# Reading a nanobody interface with GldH

The target is the gliding motility-associated lipoprotein GldH from Morganellaceae, possibly a single domain of it: MNNERIAFIHPYNPDSDEQPLLVFECEELPFIVDFHFKVFMINLKHDEPYYIQSQLFRVTDSNQTEVCDKKGFWMKTEDTQGKPDDIAASIRLSFLKSMFSYEGTYFVRTGILVNNEEIDGNEAYFKVSLVNE

The starting binder is a nanobody (VHH): QVKLQESGGGLVQPGGSLRLSCASSVPDFSKYNFGWYRQAPGKQRELVAGITNGGSALYADSVKGRFTISRDDAKNTVFLQMNSLTTEDTAVYYCNAVRLEGDRFHHYWGQGTQVTVSS

A model of the two together, with the target as the first chain:
């Protein structure tokens, strides 16, 4: 039984206080930036190898479109609190050179994999809005 | 306050090369993402190449393998090396700087430099 959970995910600005962002305003489309987000996890096991993979999507009328290629990496956590099955962790991830070409609704999805099987996943939705002043 | 100044445009024969420069006075140059855009007469402005503050570059399909974007953070300058030029590359080329401040991407534009490819 797997109790590991992605508790939540949110985009953030790496040059500020890292609070969650819901709507990114922009003055022009398209543009290229590095997109940053944090992933918060609970109930991780001491020394368990997890494969973490994420992907960024744009929501379309009846489907979703990949914004960039899926990305993944291996991680382990170490118990420092005497609770080897109850580790909380947060990680900072980014998609380099993300091209935003449309205003609309987007989401980033992250999954936790053990033995090549996704044991939990979660998403964070956000907006890109073209604004004029 | 923020000033972007393009240079290096001009007239060149097909197959030739040009190198565009964008001198910038943005504060904290290393925090900005930069792009080269172009606009031909009667056409919409299009992104040609971009380089993020992390140094990753992306190119439009029409220029891949021919154009190279780069940045020199010590000189506050962005470059576009354009090789194997064709008449379809004729346009005004604009430098653009973008930075996320809070929850808003602020964009700054140069005045543009004309590139004309003709025989």
């Amino acid at each position: 039984m797997n109790n590991e959970r992605i508790a939540f995910i949110h985009p953030y600005n790496p040059d500020s206080d890292e609070q969650p962002l819901l709507v990114f305003e922009c003055e022009e489309l398209p543009f290229i930036v590095d997109f940053h987000f944090k992933v918060f996890m609970i109930n991780l096991k001491h020394d368990e190898p997890y494969y973490i993979q994420s992907q960024l999507f744009r929501v379309t009328d009846s489907n979703q479109t990949e914004v960039c290629d899926k990305k993944g990496f291996w991680m382990k956590t170490e118990d420092t609190q005497g609770k080897p099955d109850d580790i909380a962790a947060s990680i900072r991830l980014s998609f380099l050179k993300s091209m935003f070409s449309y205003e609309g609704t987007y989401f980033v999805r992250t999954g936790i994999l053990v033995n090549n099987e996704e044991i939990d996943g979660n998403e964070a939705y956000f907006k890109v809005s073209l604004v004029n002043e | 306050q923020v000033k972007l100044q393009e240079s290096g445009g001009g007239l060149v024969q097909p197959g030739g090369s040009l190198r565009l420069s964008c001198a910038s006075s943005v504060p904290d140059f290393s925090k900005y993402n930069f792009g080269w855009y172009r606009q031909a007469p009667g056409k919409q402005r299009e992104l040609v190449a971009g380089i993020t503050n992390g140094g990753s570059a992306l190119y439009a399909d029409s220029v891949k393998g021919r154009f190279t974007i780069s940045r020199d953070d010590a000189k506050n300058t962005v470059f576009l090396q354009m090789n194997s030029l064709t008449t379809e590359d004729t346009a005004v080329y604009y430098c653009n700087a973008v930075r996320l401040e809070g929850d808003r991407f602020h964009h700054y534009w140069g005045q543009g430099t004309q590139v004309t490819v003709s025989s």

The site combines an acidic stretch of the target (E25, E27, E28), hydrophobic strand residues (F24, C26, F31, I32, V33, M99) and loop residues including N13, D15, D34 and K97. Numbering is sequential along each chain, with no antibody scheme applied.

All structures and binding outcomes here are computed, not measured. Each step mutates the incumbent, the best design so far, and is judged against it.

## CDR2 and CDR3 across the target's strands

Step 1. What does L58->I/R104->G, in CDR2 and CDR3, do?

Prediction: a loss. In the incumbent, L58 rests on the target's I32 and M99, while R104 lies against target E25 and forms a salt bridge with E133. The variant has no reliable pose. Removing a positive charge beside acidic residues may hurt, but the two mutations cannot be separated.

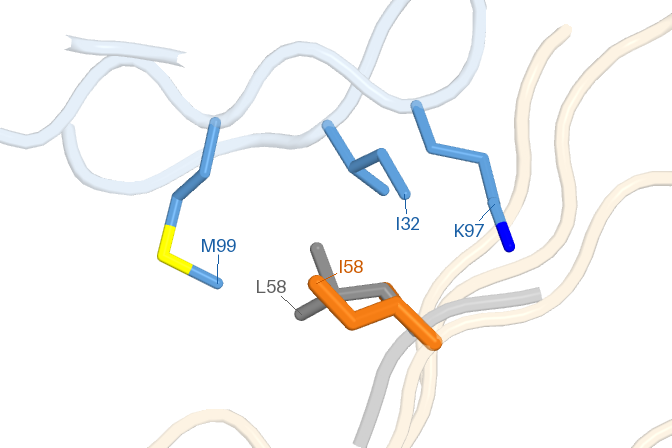
L58->I near target I32, K97 and M99, with the old side chain gray, the new one orange and target residues blue. Here and below, any dashes link polar atoms that lie close in one sampled model; a bond that most other predictions lack is treated as absent in the text.

Step 2. How does F105->Y in CDR3 fare?

Prediction: it comes out ahead and becomes the incumbent. Either ring nestles among the target's F24, C26, F31 and V33, with a backbone-to-backbone hydrogen bond to E25. The contacts do not reveal why the added hydroxyl helps.

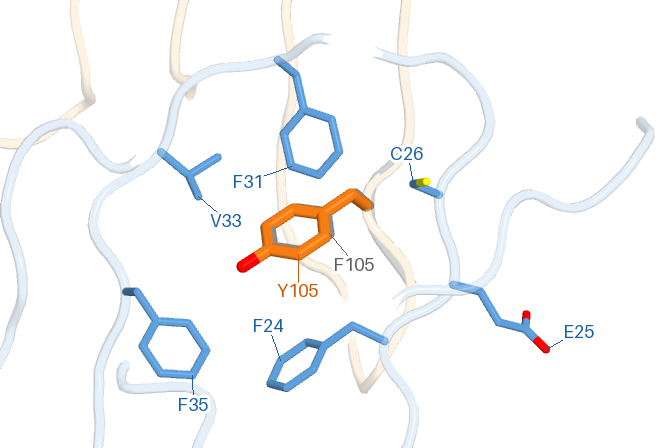
F105->Y among target F24, C26, F31 and V33.

Step 3. What follows from N53->D in CDR2?

Prediction: a gain, carried forward. N53 only grazes target D34, whereas the aspartate sits near both D15 and D34, where like charges should repel. Elsewhere, binder H107 gains a hydrogen bond to the backbone of target E27, and W109 gains one to E28. These may outweigh the repulsion.

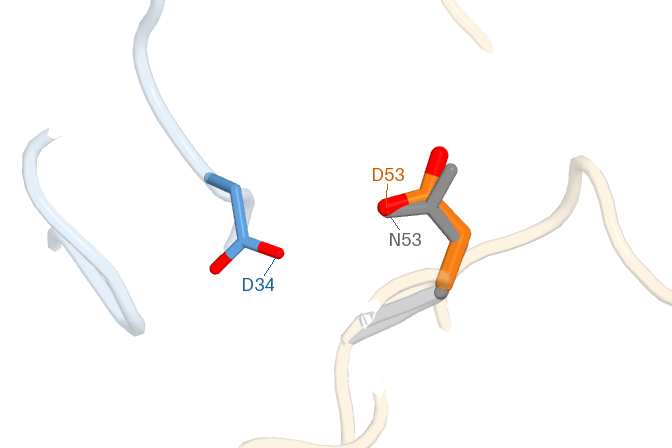
N53->D beside target D34.

Step 4. What happens with L58->Y/Y105->Q?

Prediction: the variant is a far poorer predicted binder. The incumbent's L58 contacts target I32, K97 and M99, and its Y105 covers the hydrophobic patch around F24 and F31. No dependable pose emerges for the variant. Glutamine may be too polar for that patch, or tyrosine too bulky at 58.

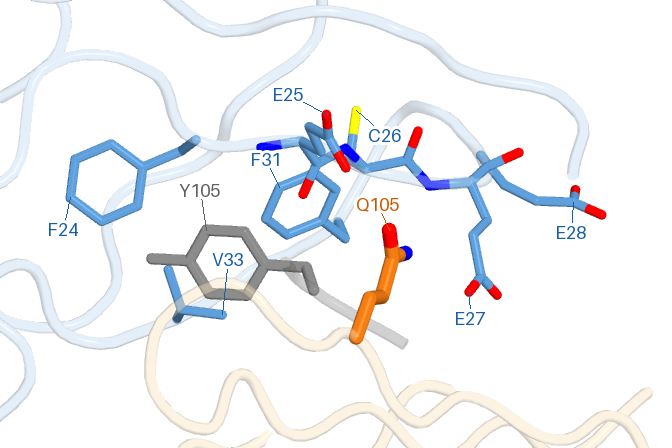
Y105->Q near target F24, C26, F31 and V33, with the variant laid onto the earlier design's pose.

Step 5. How does S56->D/G102->N, spanning CDR2 and CDR3, compare?

Prediction: it falls far behind. Beforehand, S56 leans on target K97 and the backbone of G102 hydrogen-bonds to target N13. Afterwards, the model cannot place the binder with confidence. The loop may need glycine's flexibility, though the new charge at 56 could equally be responsible.

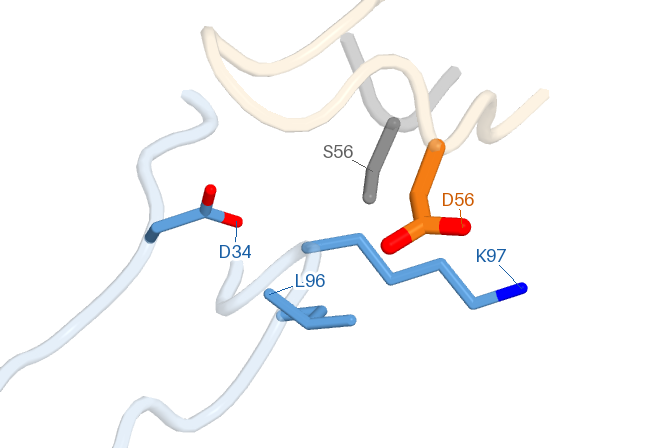
S56->D near target D34, L96 and K97.

Step 6. What comes of G54->S/H107->F, again in CDR2 and CDR3?

Prediction: a gain, and both mutations are kept. Serine hydrogen-bonds to target D34, which G54 does through its backbone. Phenylalanine retains histidine's packing on target E27, E28 and F31 and its backbone bond to E27, but gives up the side-chain hydrogen bond. Binder W109 also loses its bond to E28. A less polar ring may suit F31, but neither mutation is tested alone.

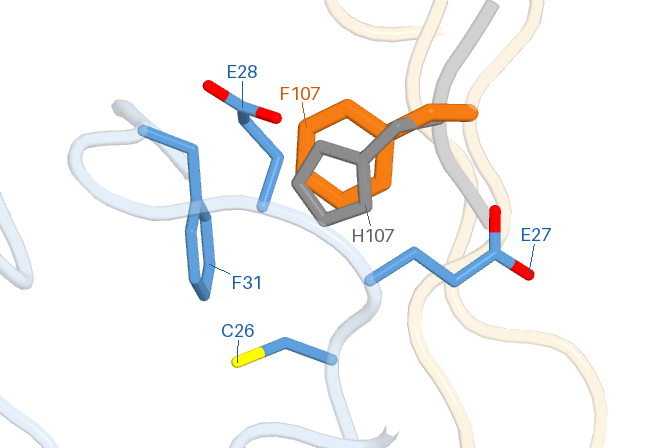
H107->F beside target C26, E27, E28 and F31.

## CDR3 along the target's backbone

Step 7. What is the effect of L100->F?

Prediction: a large loss. Leucine fits against the target's N13 and F24 and bonds to N13 through its backbone. Phenylalanine touches N13 and L21 instead, without that bond. The backbone bonds from binder G102 to N13 and from binder D103 to E25 also vanish. Despite some new contacts elsewhere, the larger ring appears to unsettle the loop.

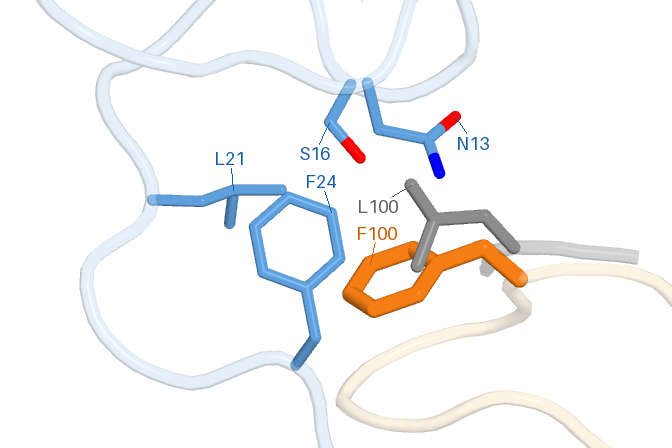
L100->F near target N13, L21 and F24.

Step 8. Where does Y105->F leave the design?

Prediction: it comes out behind. Packing on target F24, C26, F31 and V33 and the backbone bond to E25 are unchanged, and binder W109 even regains its bond to E28. Tyrosine is thus favored in two backgrounds, for reasons the contacts leave open.

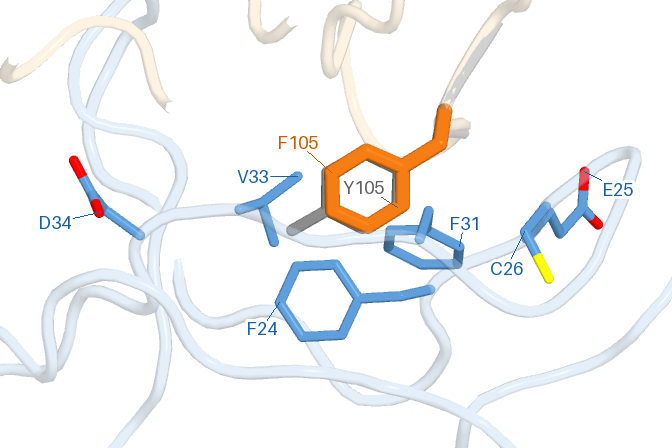
Y105->F among target F24, C26, F31 and V33.

Step 9. What does L58->G/D103->N bring?

Prediction: the pair makes a better predicted binder and becomes the incumbent. Glycine gives up leucine's packing, merely brushing target I32 and K97. Asparagine keeps the backbone pairing with target E25, removes a negative charge beside it and adds a hydrogen bond to the backbone of V23. Binder R104 loses a salt bridge to E25, while F107 gains contact with target C26. The chemistry at 103 is a plausible cause, but it is not isolated.

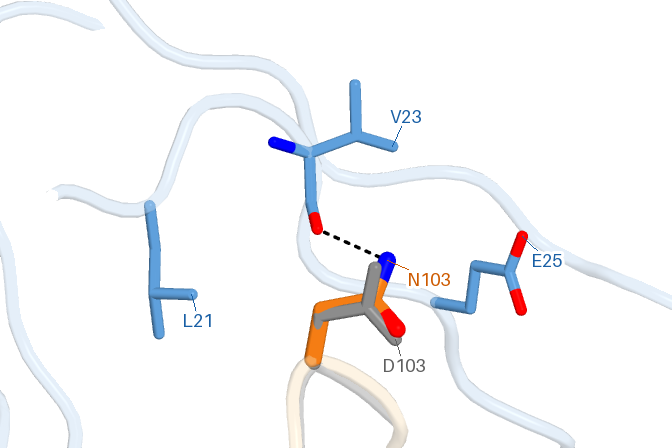
D103->N beside target L21, V23 and E25.

## Side chains around the central patch

Step 10. How does G58->N/R99->H, in CDR2 and CDR3, perform?

Prediction: essentially no change, so the incumbent stays. Asparagine restores packing on target I32 and K97 and hydrogen-bonds to the K97 backbone. At binder position 99, both side chains only skim target D15. Unless the two effects cancel, extra contact at 58 adds little.

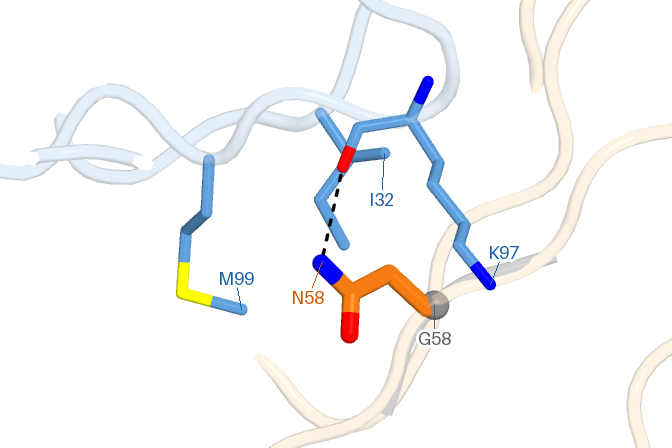
G58->N near target I32, K97 and M99.

Step 11. What about F107->L?

Prediction: it comes out about level and is not adopted. Phenylalanine touches target C26, E27, E28 and F31. Leucine keeps just the F31 packing and the backbone bond to E27, which may be the contacts that matter. Binder R104 shifts its salt bridge from E27 to E25.

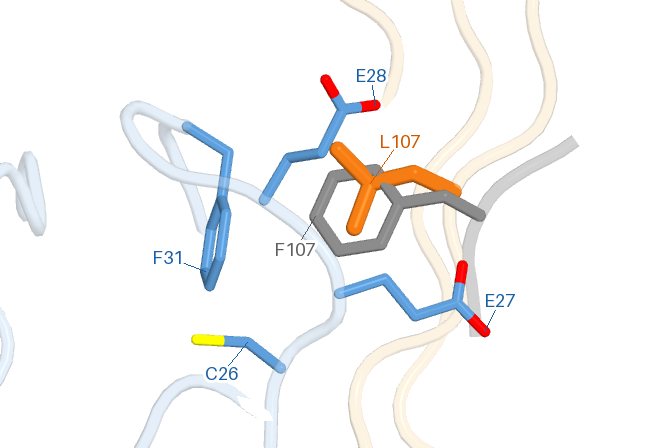
F107->L beside target C26, E27, E28 and F31.

Step 12. What results from N103->K/F107->S?

Prediction: a loss. Lysine keeps the backbone pairing with target E25 and adds a salt bridge to it, but forfeits asparagine's bond to V23. Serine retains the backbone bond to E27 and none of the ring's packing. Since leucine is tolerated, losing hydrophobic contact with F31 may matter, although the lysine could also contribute.

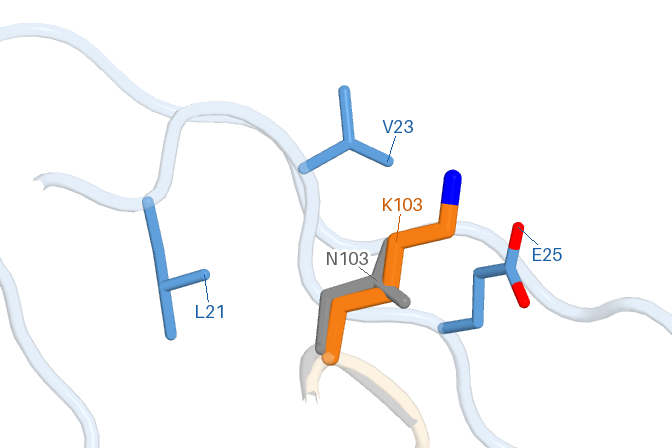
N103->K beside target L21, V23 and E25.

Step 13. What does reversing a charge with D53->K do?

Prediction: the two designs are about even, and aspartate stays. Lysine replaces the like-charge proximity to target D15 and D34 with a salt bridge to D15. That looks better on paper, yet both charges fare alike and aspartate outranks asparagine, so simple charge matching does not explain this position.

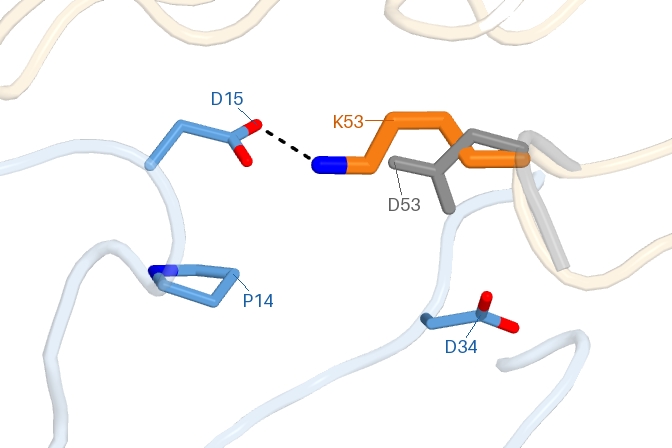
D53->K near target P14, D15 and D34.

Step 14. What does reversing a charge with R104->E do?

Prediction: the design is a much poorer predicted binder. Arginine lies along target E25 and V131 and forms a salt bridge with E27. Glutamate loses that bridge and the V131 contact, and puts a negative charge next to E25. Binder F107 also loses its backbone bond to E27. Repulsion from this acidic stretch is the likely cause.

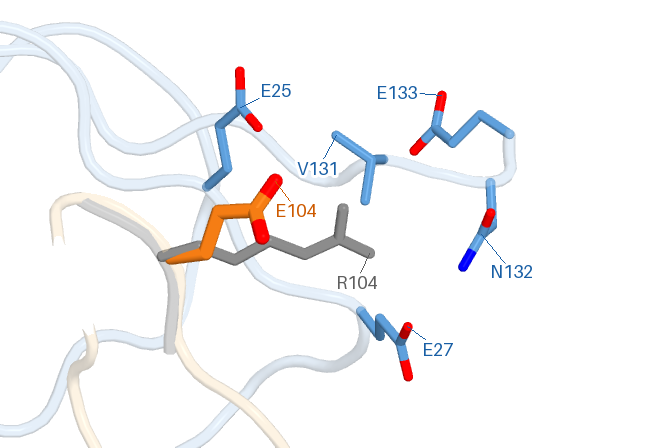
R104->E near target E25, E27, V131 and E133.

## The CDR loops near V33 and N13

Step 15. How does N33->Y/A57->W, in CDR1 and CDR2, turn out?

Prediction: it comes out behind. Tyrosine preserves asparagine's contact with target V33 and adds a hydrogen bond to the D34 backbone. Tryptophan, like alanine, hardly reaches target K97. Binder S56 gains bonds to D34 and K97 too, so the contacts offer no explanation for the loss.

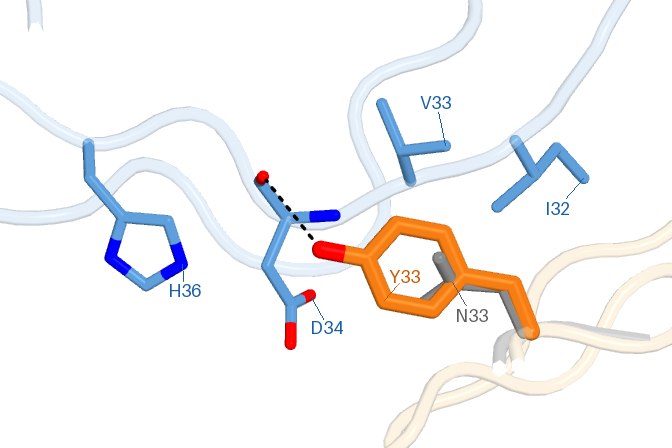
N33->Y near target I32, V33, D34 and H36.

Step 16. What happens with L100->F/R104->K?

Prediction: a loss. Lysine keeps arginine's salt bridge to target E27 and its packing on E25 and V131. Phenylalanine touches target N13, L21 and F24 but again lacks leucine's backbone bond to N13. Binder G102 loses its bond to N13, N103 its bond to V23, and K31 its salt bridge to D15. Given step 7, the ring is the likelier cause.

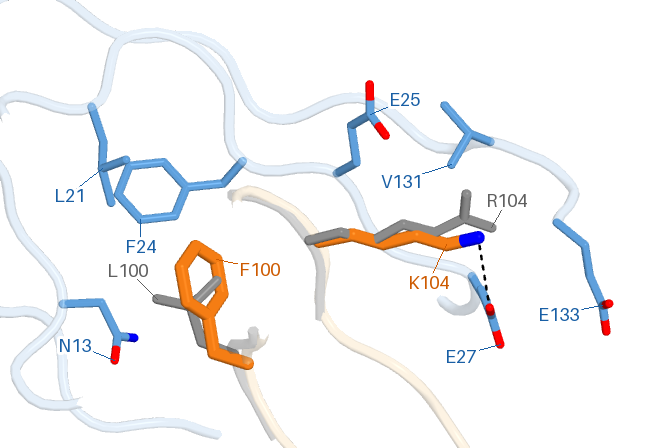
L100->F/R104->K near target N13, F24, E25, E27 and V131.

Step 17. What is the effect of T52->L in CDR2?

Prediction: it falls far behind. Threonine contacts target I32, V33, D34 and K97 and hydrogen-bonds to D34. Leucine keeps the other three contacts but loses D34 entirely, and the binder's N33 comes away from V33. The spot seems to need a compact side chain with a hydrogen-bond donor.

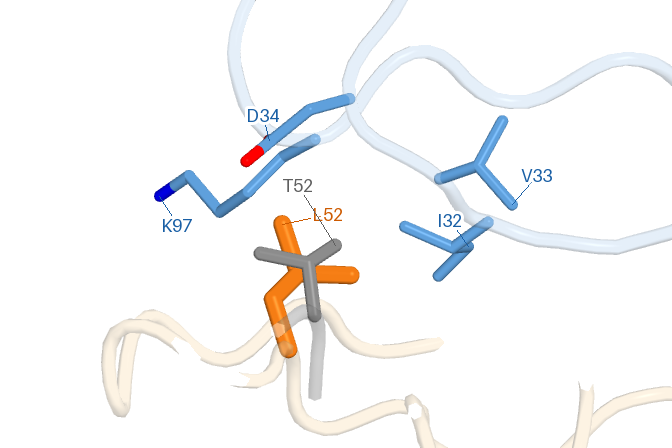
T52->L among target I32, V33, D34 and K97.

## What this target wants

The best design is the incumbent from step 9, carrying N53->D/G54->S/L58->G/D103->N/F105->Y/H107->F. It is a far better predicted binder than the start, with a confidently modelled interface: QVKLQESGGGLVQPGGSLRLSCASSVPDFSKYNFGWYRQAPGKQRELVAGITDSGSAGYADSVKGRFTISRDDAKNTVFLQMNSLTTEDTAVYYCNAVRLEGNRYHFYWGQGTQVTVSS

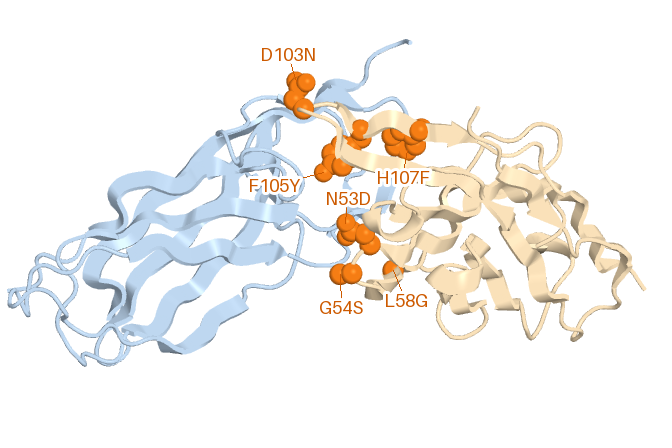
The whole final complex, with the target pale blue, the binder pale orange and side chains that differ from the start as orange spheres.

The predictions favor a CDR3 that hydrogen-bonds through its backbone to the target's N13, E25 and E27. On that loop, they favor leucine at 100, a positive side chain at 104 facing the glutamates, tyrosine at 105 over the hydrophobic patch, and phenylalanine or leucine at 107 against target F31. Glycine at 102 and asparagine at 103 fit well, though neither is tested alone.

In CDR2, they favor threonine at 52 bonding to target D34, with serine at 54 as a second partner. Position 53 accepts either charge, and 58 can do without a side chain. Binder Y37, R45, L47 and W109 add untested framework contacts around target E28, P30 and M99.

The clearest things to avoid, as modelled, are phenylalanine at 100, a negative charge at 104 and leucine at 52. An added salt bridge or hydrogen bond does not by itself ensure a predicted gain.